# Mutating a nanobody against a DjlA N-terminal domain

The target was the co-chaperone DjlA N-terminal domain-containing protein from Oceanospirillaceae, and the binder was a nanobody of 123 residues. All structures and binding effects described here were computed, not measured in a laboratory.

Target sequence: MAFFSKVKEAAQQFKEAVTTEVSKFKNKEFLDGAMAICAWVAAADGDISSEEKSKMAGYVKQSDALKVFDQNKVIERFNYFAEKFEFDASIGKGEALQAIERAVEKNPSCSRILVQVGIAIGKADGDFDANEKKVISDVCIALGLTASEFDI

Starting nanobody: QVQLQESGGGLVQPGGSLRLSCAASGDGFSLYNVGWYRQAPGHQRELVAVKPRLGITNYTESVKGRFTISRDNARKMVYLQMNSLKPEDTAVYYCNARLLPLIGRELRTLNYWGQGTQVTVSS

Backbone model:
């Protein structure tokens, strides 16, 4: 009882901290980077089904982390990247990396929060599997971060 | 492909300073995330500092305020200025360059290390 209550409290505090940090980066490039990571997580095993796309879109829509952005815009940008992955996984990855790099180029201090947003939204229904962890690890490598610092 | 060679290690007294240098060769140096790692006997190699191509410079907590990483893309150099050295800083220090390109249809980590330079802090 107390152990599970403390785990839930820690998870809520993480999501609130992410939401606070995201409000500092209210721009198009950050939104694209964040939605690209979410789409990539949804396509982690190399494919994205219509069911996986709809499930992740639901997590994105329900997330408080992105509430500073217009919801219609958030879903539009998620669908853009998800459709790239759906078309071709290599093209999806390339476009996602470009979007992530543009976000950090615009605001160099946002690299950690981009990763944290992907974790906060992508873990909406539980822990990551090995493929989803690999996505976060690859994003970390691209950004010069270490995946172990994110407790995934 | 990139090759890395460290220099500037040595023996210093506690409170002393050293400047490590890392000379890179090969094309595309400016595209890499660069860093310094260290390994003490009986320990795993640990991050000291990373200066990514994009984003802010990061340091492990135990060296913040004492160590400064810098890079010179024109000369293909990475530096680590180490001040206020402590015995626990004793380790082999390695220069690192990392890039995640899309090669063919797969992301493949390019990850290069130097041979290392010994830093010993002893009274």
């Amino acid at each position: 009882m107390a152990f599970f209550s403390k785990v839930k409290e820690a998870a809520q505090q993480f999501k609130e901290a992410v939401t606070t940090e995201v409000s500092k980066f209210k721009n198009k490039e950050f939104l694209d980077g964040a939605m690209a990571i979410c789409a990539w997580v949804a396509a982690a095993d190399g494919d994205i089904s219509s069911e996986e796309k709809s499930k992740m879109a639901g997590y994105v829509k329900q997330s408080d982390a992105l509430k500073v952005f217009d919801q219609n815009k958030v879903i539009e940008r998620f669908n853009y990247f998800a459709e790239k992955f759906e078309f071709d996984a290599s093209i999806g990855k390339g476009e996602a990396l470009q979007a992530i790099e543009r976000a950090v180029e615009k605001n160099p201090s946002c690299s950690r929060i981009l990763v944290q947003v992907g974790i906060a939204i992508g873990k909406a229904d539980g822990d990551f599997d090995a493929n989803e962890k690999k996505v976060i690890s690859d994003v970390c490598i691209a950004l010069g971060l270490t995946a172990s610092e994110f407790d995934i | 492909q990139v090759q890395l060679q460290e220099s500037g290690g040595g023996l210093v007294q506690p409170g002393g300073s050293l400047r490590l240098s890392c000379a890179a060769s090969g094309d595309g140096f400016s595209l890499y995330n660069v860093g310094w790692y260290r390994q003490a006997p009986g320990h795993q190699r640990e991050l000291v500092a990373v200066k990514p191509r994009l984003g802010i410079t990061n340091y492990t907590e135990s060296v913040k305020g004492r160590f400064t990483i810098s890079r010179d893309n024109a000369r293909k150099m990475v530096y680590l200025q180490m001040n206020s050295l402590k015995p626990e800083d004793t380790a082999v220090y390695y220069c690192n360059a990392r890039l995640l390109p899309l090669i063919g249809r797969e992301l493949r980590t390019l990850n290069y290390w130097g041979q290392g330079t010994q830093v010993t802090v002893s009274s």

Residues are numbered sequentially along each chain, without an antibody numbering scheme, and all mutations are in the nanobody.

The starting design lay against a mostly helical surface. In CDR1, Asn33 hydrogen-bonded to the backbone of target Ile141 and Ala142. CDR2 stretched from target Glu101, which formed a salt bridge with the binder's Arg53, to target Arg112, which hydrogen-bonded to its Asn58. CDR3 covered target Asp138, Ile141 and Ala142 and reached across to Trp40, Lys93 and their neighbours. Each mutant was made from, and compared with, the best design so far, called the working design.

1. Leu54Phe/Arg98Phe/Leu100Val changed three contact residues. Leu54 in CDR2 had rested against target Glu101, Val104 and Glu105. In CDR3, Arg98 had touched target Ile141, and Leu100 target Asp138 and Ala142. Against the starting design, the prediction was far worse. The mutant could not be placed reliably on the target, and no single mutation could be blamed.

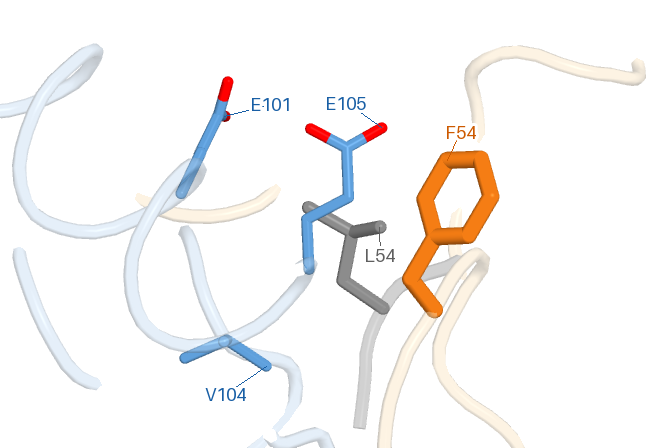
Leu54Phe laid onto the earlier pose beside target Glu101, Val104 and Glu105, with the old side chain gray, the new one orange and target residues blue. Only one of the repeated predictions is pictured each time, with dashes for its possible hydrogen bonds; the discussion ignores those that don't recur across predictions.

2. Leu100Tyr replaced only the leucine lying against target Asp138 and Ala142. This mutant was expected to bind far more weakly than the starting design. Its position on the target was uncertain, perhaps because a long, rigid ring with a polar tip did not fit where leucine had.

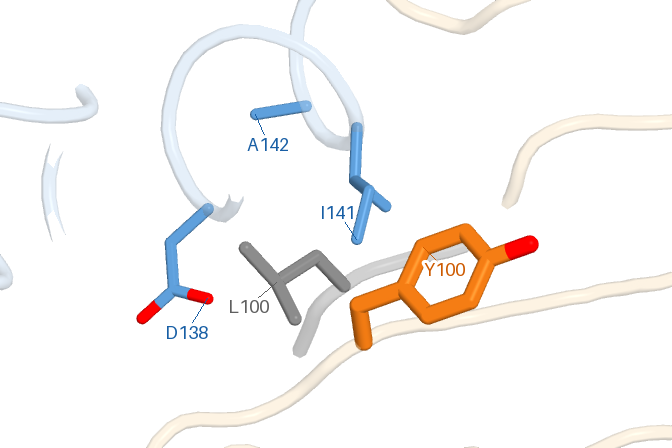
Leu100Tyr with target Asp138, Ile141 and Ala142.

3. Leu31Asp/Ile56Leu/Arg105Gly altered each CDR. Leu31 had made no lasting target contact, Ile56 had touched target Pro108, and Arg105 had formed a salt bridge with target Asp88 while leaning on Ser90. Carrying these mutations, the nanobody was predicted to bind better, and it became the working design. Asp31 also lacked a lasting contact, Leu56 reached target Ser109 as well as Pro108, and the Gly105 backbone hydrogen-bonded to target Ser90. The wider packing or the new bond may have helped, but neither was tested alone. The salt bridge was evidently dispensable in this combination.

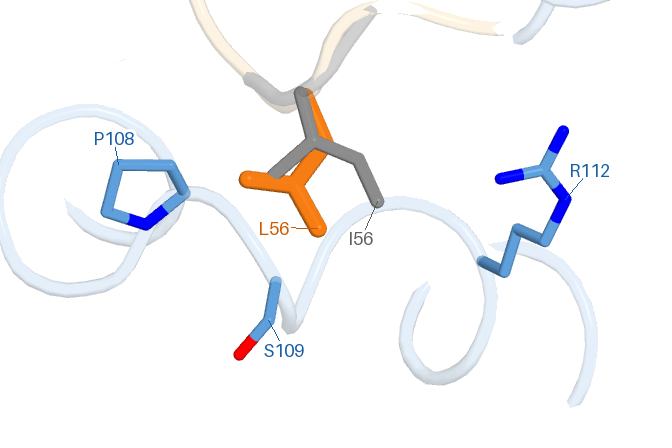
Ile56Leu with target Pro108, Ser109 and Arg112.

4. Leu56Phe put an aromatic ring in place of the CDR2 leucine covering target Pro108 and Ser109. Relative to the working design, the computed result was worse. Phenylalanine met the same two residues, so its extra bulk found no new partner and may have fitted less snugly.

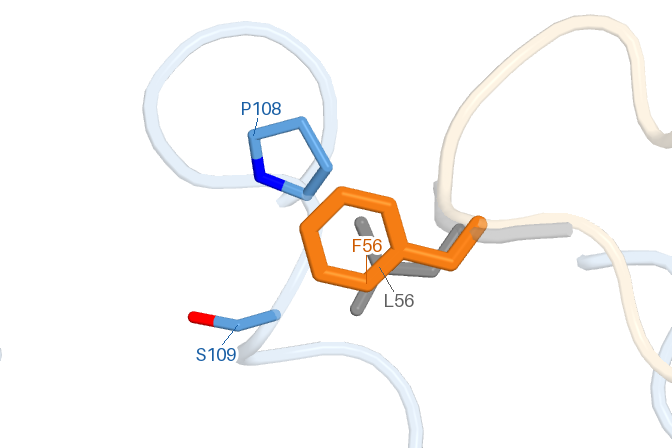
Leu56Phe with target Pro108 and Ser109.

5. Val50Asp changed a CDR2 residue that had only grazed target Gly144. The model pointed to much weaker binding than for the working design, and it found no dependable pose. A carboxylate is costly to shield from water without a partner, and here it may have disturbed either the interface or the nanobody's own packing.

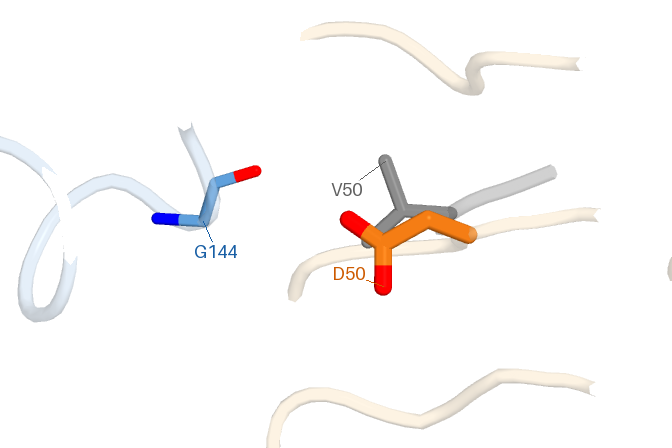
Val50Asp with target Gly144.

6. Leu56Val shortened the side chain over target Pro108 and Ser109. With valine there, the nanobody was predicted to bind worse than the working design. Both contacts survived, so they alone did not explain the loss. Since phenylalanine had also fallen short, leucine's size and shape probably suited this spot better than either.

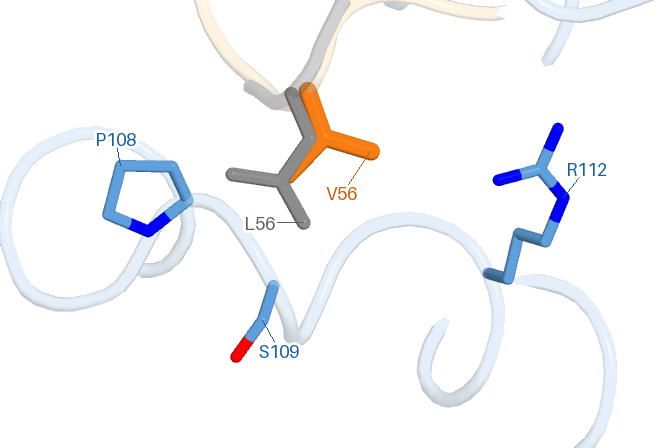
Leu56Val with target Pro108, Ser109 and Arg112.

7. Val50Thr/Gly55Tyr/Leu100Glu combined two CDR2 mutations with one in CDR3. Val50 had brushed target Gly144, and Gly55 target Val104 and Pro108. Leu100 by now lay against target Ile141 as well as Asp138 and Ala142. Set against the working design, the prediction was far worse. No trustworthy complex emerged. Repulsion between Glu100 and target Asp138 was plausible, as was crowding by Tyr55, but their effects could not be separated.

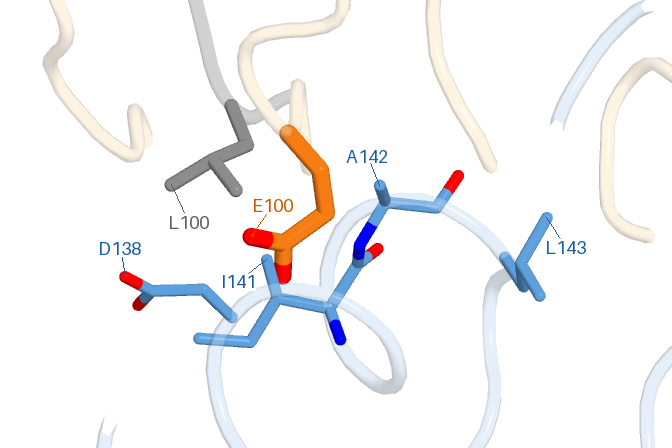
Leu100Glu laid onto the earlier pose, with target Asp138, Ile141, Ala142 and Leu143.

8. Leu100Gln offered a neutral polar side chain where leucine had covered target Asp138, Ile141 and Ala142. The mutant was expected to show weaker binding than the working design. Gln100 hydrogen-bonded to the backbone of target Asp138 and Ala142 and still touched Ile141 and Ala142, while the binder's Leu102 and Gly105 gained contacts with target Lys93. An amide must give up bonds to water to make such bonds, and the exchange probably did not repay the loss of leucine's nonpolar packing.

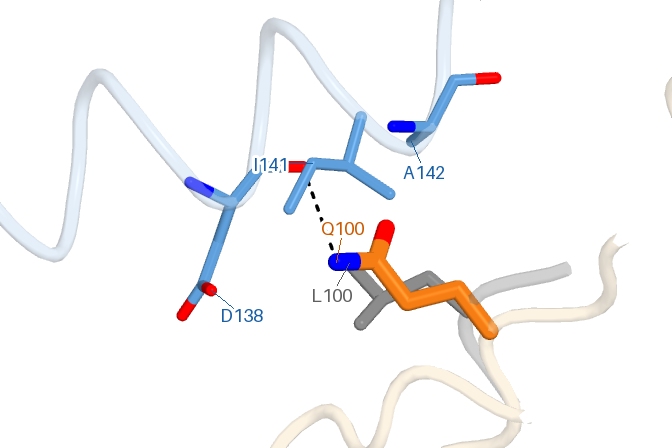
Leu100Gln with target Asp138, Ile141 and Ala142.

9. Gly105Val added a branched side chain to the CDR3 residue whose backbone had hydrogen-bonded to target Ser90. Carrying it, the nanobody bound worse than the working design in the model. Val105 rested against target Ser90, and its backbone bond went to target Lys93 instead. Valine allows fewer backbone angles than glycine and may have pushed the loop into a less favorable shape.

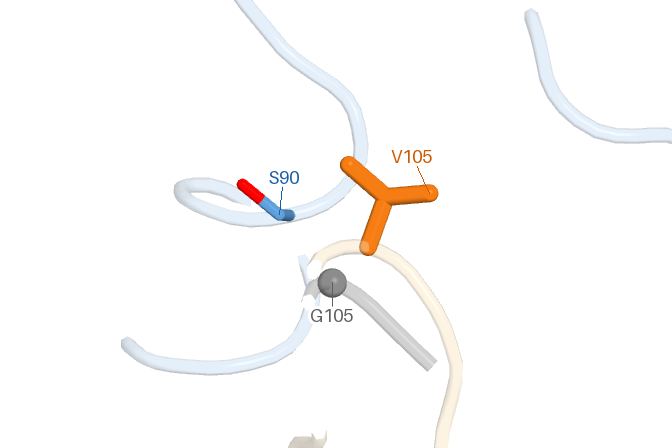
Gly105Val with target Ser90.

10. Leu99Arg changed a CDR3 residue that had kept no regular contact with the target. Compared with the working design, the prediction was better, and the mutation was carried forward. Arg99 made only a glancing contact with target Ile141, too little to explain the gain. Replacing a possibly exposed leucine with a water-friendly residue may have helped the loop indirectly.

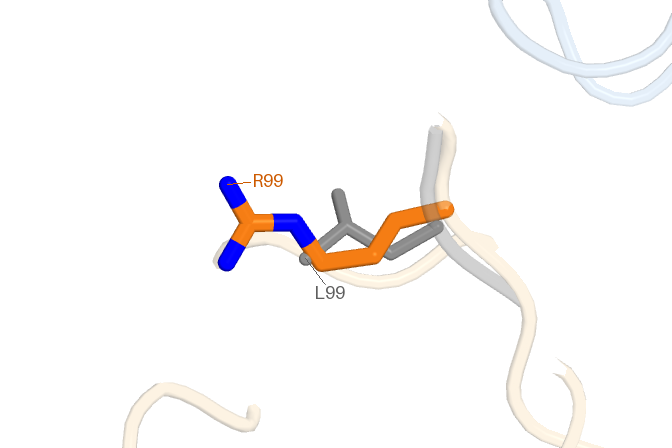
Leu99Arg, with no target residue near enough to be drawn.

11. Arg53Lys/Asn58Trp/Leu107Met replaced three interface residues. Arg53 had formed the salt bridge with target Glu101, Asn58 had hydrogen-bonded to target Arg112, and Leu107 in CDR3 had nestled against target Trp40 and Lys93. Predicted binding was much weaker than for the working design. Lys53 kept the charge but held no lasting contact, Trp58 lay against target Arg112 without the hydrogen bond, and Met107 added target Leu97. Losing two polar links was a likely cause, although no mutation was isolated.

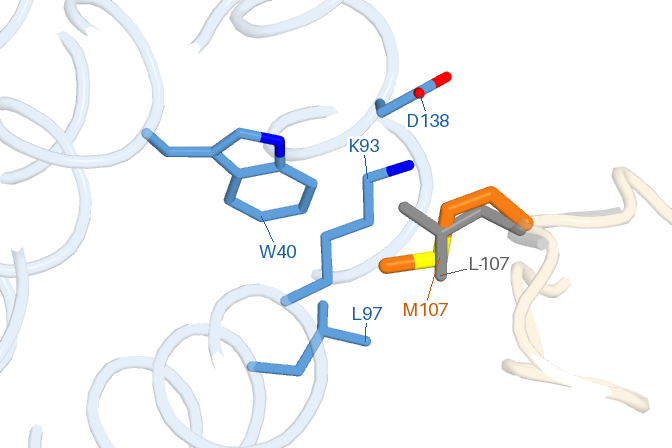
Leu107Met with target Trp40, Lys93, Leu97 and Asp138.

12. Leu100Thr/Leu107Ile/Thr109Ile reworked CDR3. Leu100 had covered target Asp138, Ile141 and Ala142, Leu107 target Trp40 and Lys93, and Thr109 target Ile141. With all three mutations, the nanobody was computed to bind far worse than the working design. Thr100 lost target Asp138, Ile107 traded target Lys93 for Asp138, and Ile109 stayed on target Ile141. The binder's Asn33 also left target Gly144, and Gly105 lost its bond to target Ser90. Branching next to the backbone at 100 and 107 may have shifted the loop.

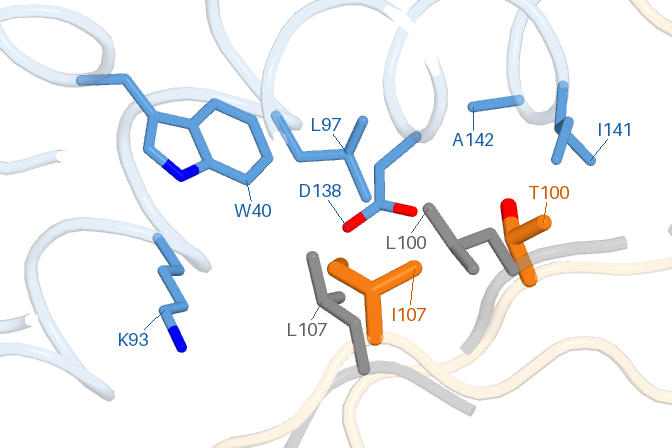
Leu100Thr and Leu107Ile with target Trp40, Lys93, Leu97, Asp138, Ile141 and Ala142.

13. Leu54Gly/Arg99Ala/Leu107Phe removed the leucine on target Glu101, Val104 and Glu105, trimmed the arginine skimming target Ile141, and enlarged the leucine on target Trp40 and Lys93. Next to the working design, the computed result was far worse. The binding mode was left unresolved. Lost packing at 54, removal of the helpful Arg99 and bulk at 107 could each have contributed.

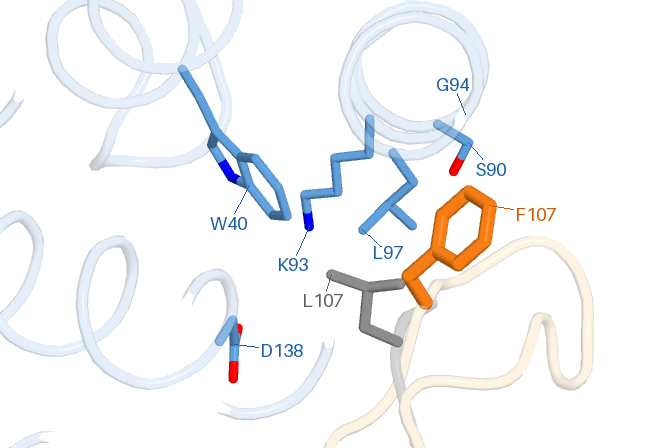
Leu107Phe with target Trp40, Ser90, Lys93, Gly94, Leu97 and Asp138.

14. Asn33Gln/Arg53Asn/Leu100Met changed a contact in every CDR. Asn33 had bonded to the backbone of target Ile141 and Ala142 and touched Gly144, Arg53 had paired with target Glu101, and Leu100 had covered target Asp138, Ile141 and Ala142. The mutant was expected to bind much more weakly than the working design. It could not be positioned with confidence. Asn53 could not form a salt bridge, and the longer Gln33 may have misplaced its amide, but individual effects remained unknown.

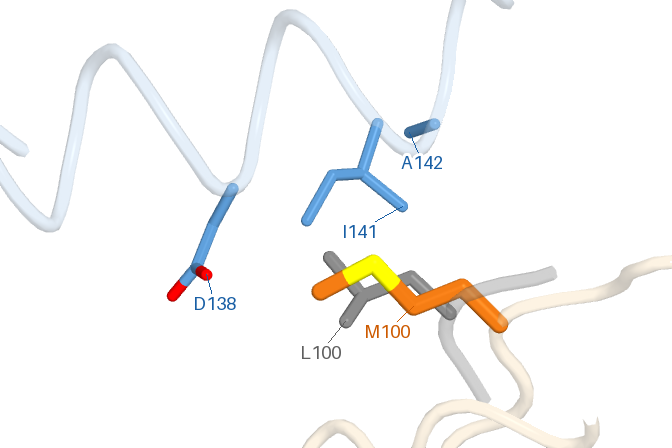
Leu100Met with target Asp138, Ile141 and Ala142.

15. Pro52Thr/Leu54Lys/Leu56Ser made CDR2 more polar. Pro52 had lightly touched target Leu143 and Gly144, Leu54 had lain on target Glu101, Val104 and Glu105, and Leu56 on target Pro108 and Ser109. Carrying these mutations, the nanobody was predicted to bind far worse than the working design. No reliable pose resulted, despite the glutamates available to a lysine. The loop may have needed its nonpolar surface, its rigid proline, or both.

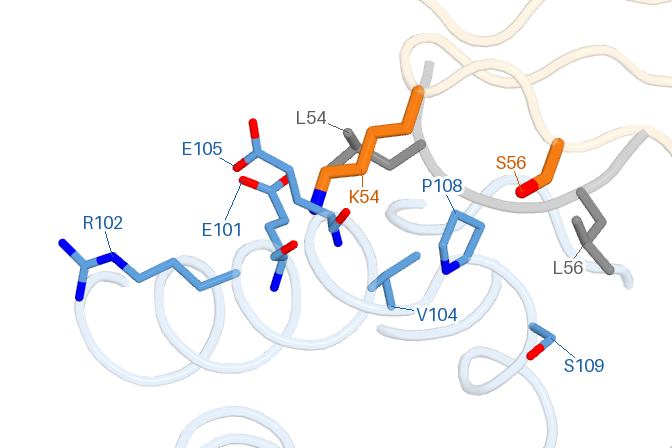
Leu54Lys and Leu56Ser laid onto the earlier pose, with target Glu101, Arg102, Val104, Glu105, Pro108 and Ser109.

16. Pro52Trp/Leu56Val/Leu100Ile exchanged nonpolar residues for others. Pro52 had grazed target Leu143 and Gly144, Leu56 had covered target Pro108 and Ser109, and Leu100 target Asp138, Ile141 and Ala142. Versus the working design, the prediction was far worse. The modelled complex was too uncertain to interpret. Leu56Val had already been unfavorable alone, and the large Trp52 or the differently branched Ile100 may have deepened the loss.

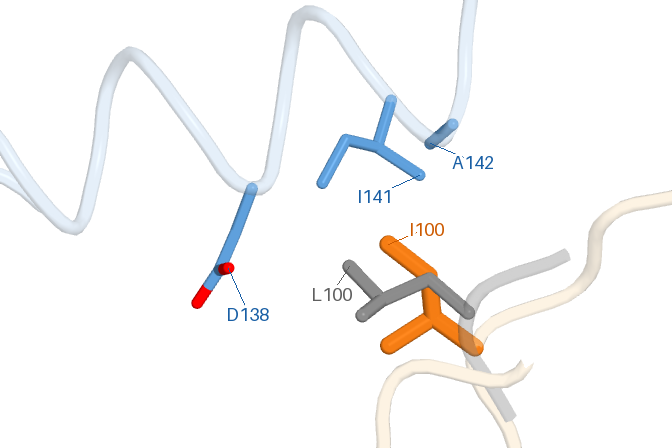
Leu100Ile with target Asp138, Ile141 and Ala142.

17. Gly55Leu gave a side chain to the CDR2 glycine that had just brushed target Val104 and Pro108. The model indicated much weaker binding than for the working design. Leu55 reached target Val104, Pro108, Ser111, Leu143 and Leu145, but the binder's Leu56 lost both Pro108 and Ser109. The new bulk probably displaced its neighbour or strained a turn that relied on glycine.

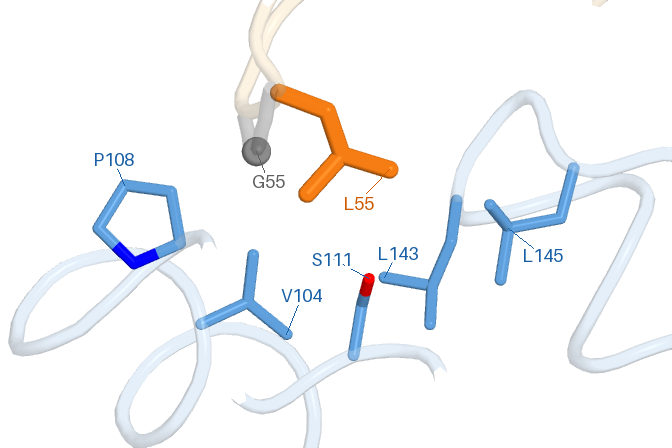
Gly55Leu with target Val104, Pro108, Ser111, Leu143 and Leu145.

18. Leu107Trp enlarged the CDR3 residue resting on target Trp40 and Lys93. With tryptophan there, the nanobody was computed to bind far worse than the working design. Trp107 hydrogen-bonded to the backbone of target Ser90 and lay along Ser90, Lys93, Gly94 and Leu97, but left Trp40. Elsewhere, the binder's Leu54 lost target Val104, while Arg98 and Leu100 both lost target Ile141. The ring seemed to gain local contacts by unseating the wider interface.

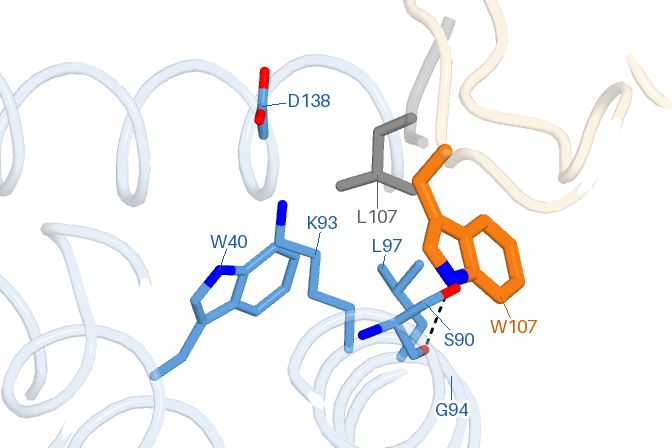
Leu107Trp with target Trp40, Ser90, Lys93, Gly94, Leu97 and Asp138.

The best design overall was mutant 10, which differed from the start by Leu31Asp/Ile56Leu/Leu99Arg/Arg105Gly. It was predicted to bind better than the starting nanobody, and its interface was modelled with confidence.

Final nanobody: QVQLQESGGGLVQPGGSLRLSCAASGDGFSDYNVGWYRQAPGHQRELVAVKPRLGLTNYTESVKGRFTISRDNARKMVYLQMNSLKPEDTAVYYCNARRLPLIGGELRTLNYWGQGTQVTVSS

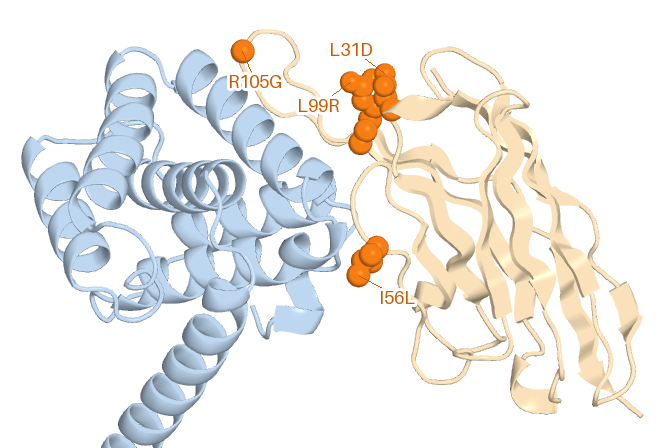
The final complex, with the target pale blue, the nanobody pale orange and the side chains that differ from the start as orange spheres.

For this target, the predictions favored medium-sized nonpolar side chains at the main packing sites. Single mutations supported leucine at binder position 56 over target Pro108 and Ser109, at 100 over target Asp138, Ile141 and Ala142, and at 107 against target Trp40 and Lys93. Leu54 covered target Glu101, Val104 and Glu105, while Arg98 and Thr109 flanked target Ile141. Polar links came from the binder's Asn33 to the target backbone at Ile141 and Ala142, from Arg53 to target Glu101, and from Asn58 to target Arg112. These last six binder residues were changed only in combinations, all unfavorable, so the case for each was less direct.

The predictions also favored glycine at binder positions 55 and 105, and arginine over leucine at 99. They argued against aromatic rings at 56, 100 and 107, valine at 56, glutamine at 100 and aspartate at 50. Extra contacts were a poor guide to improvement, especially when a larger side chain gained them at the expense of existing ones.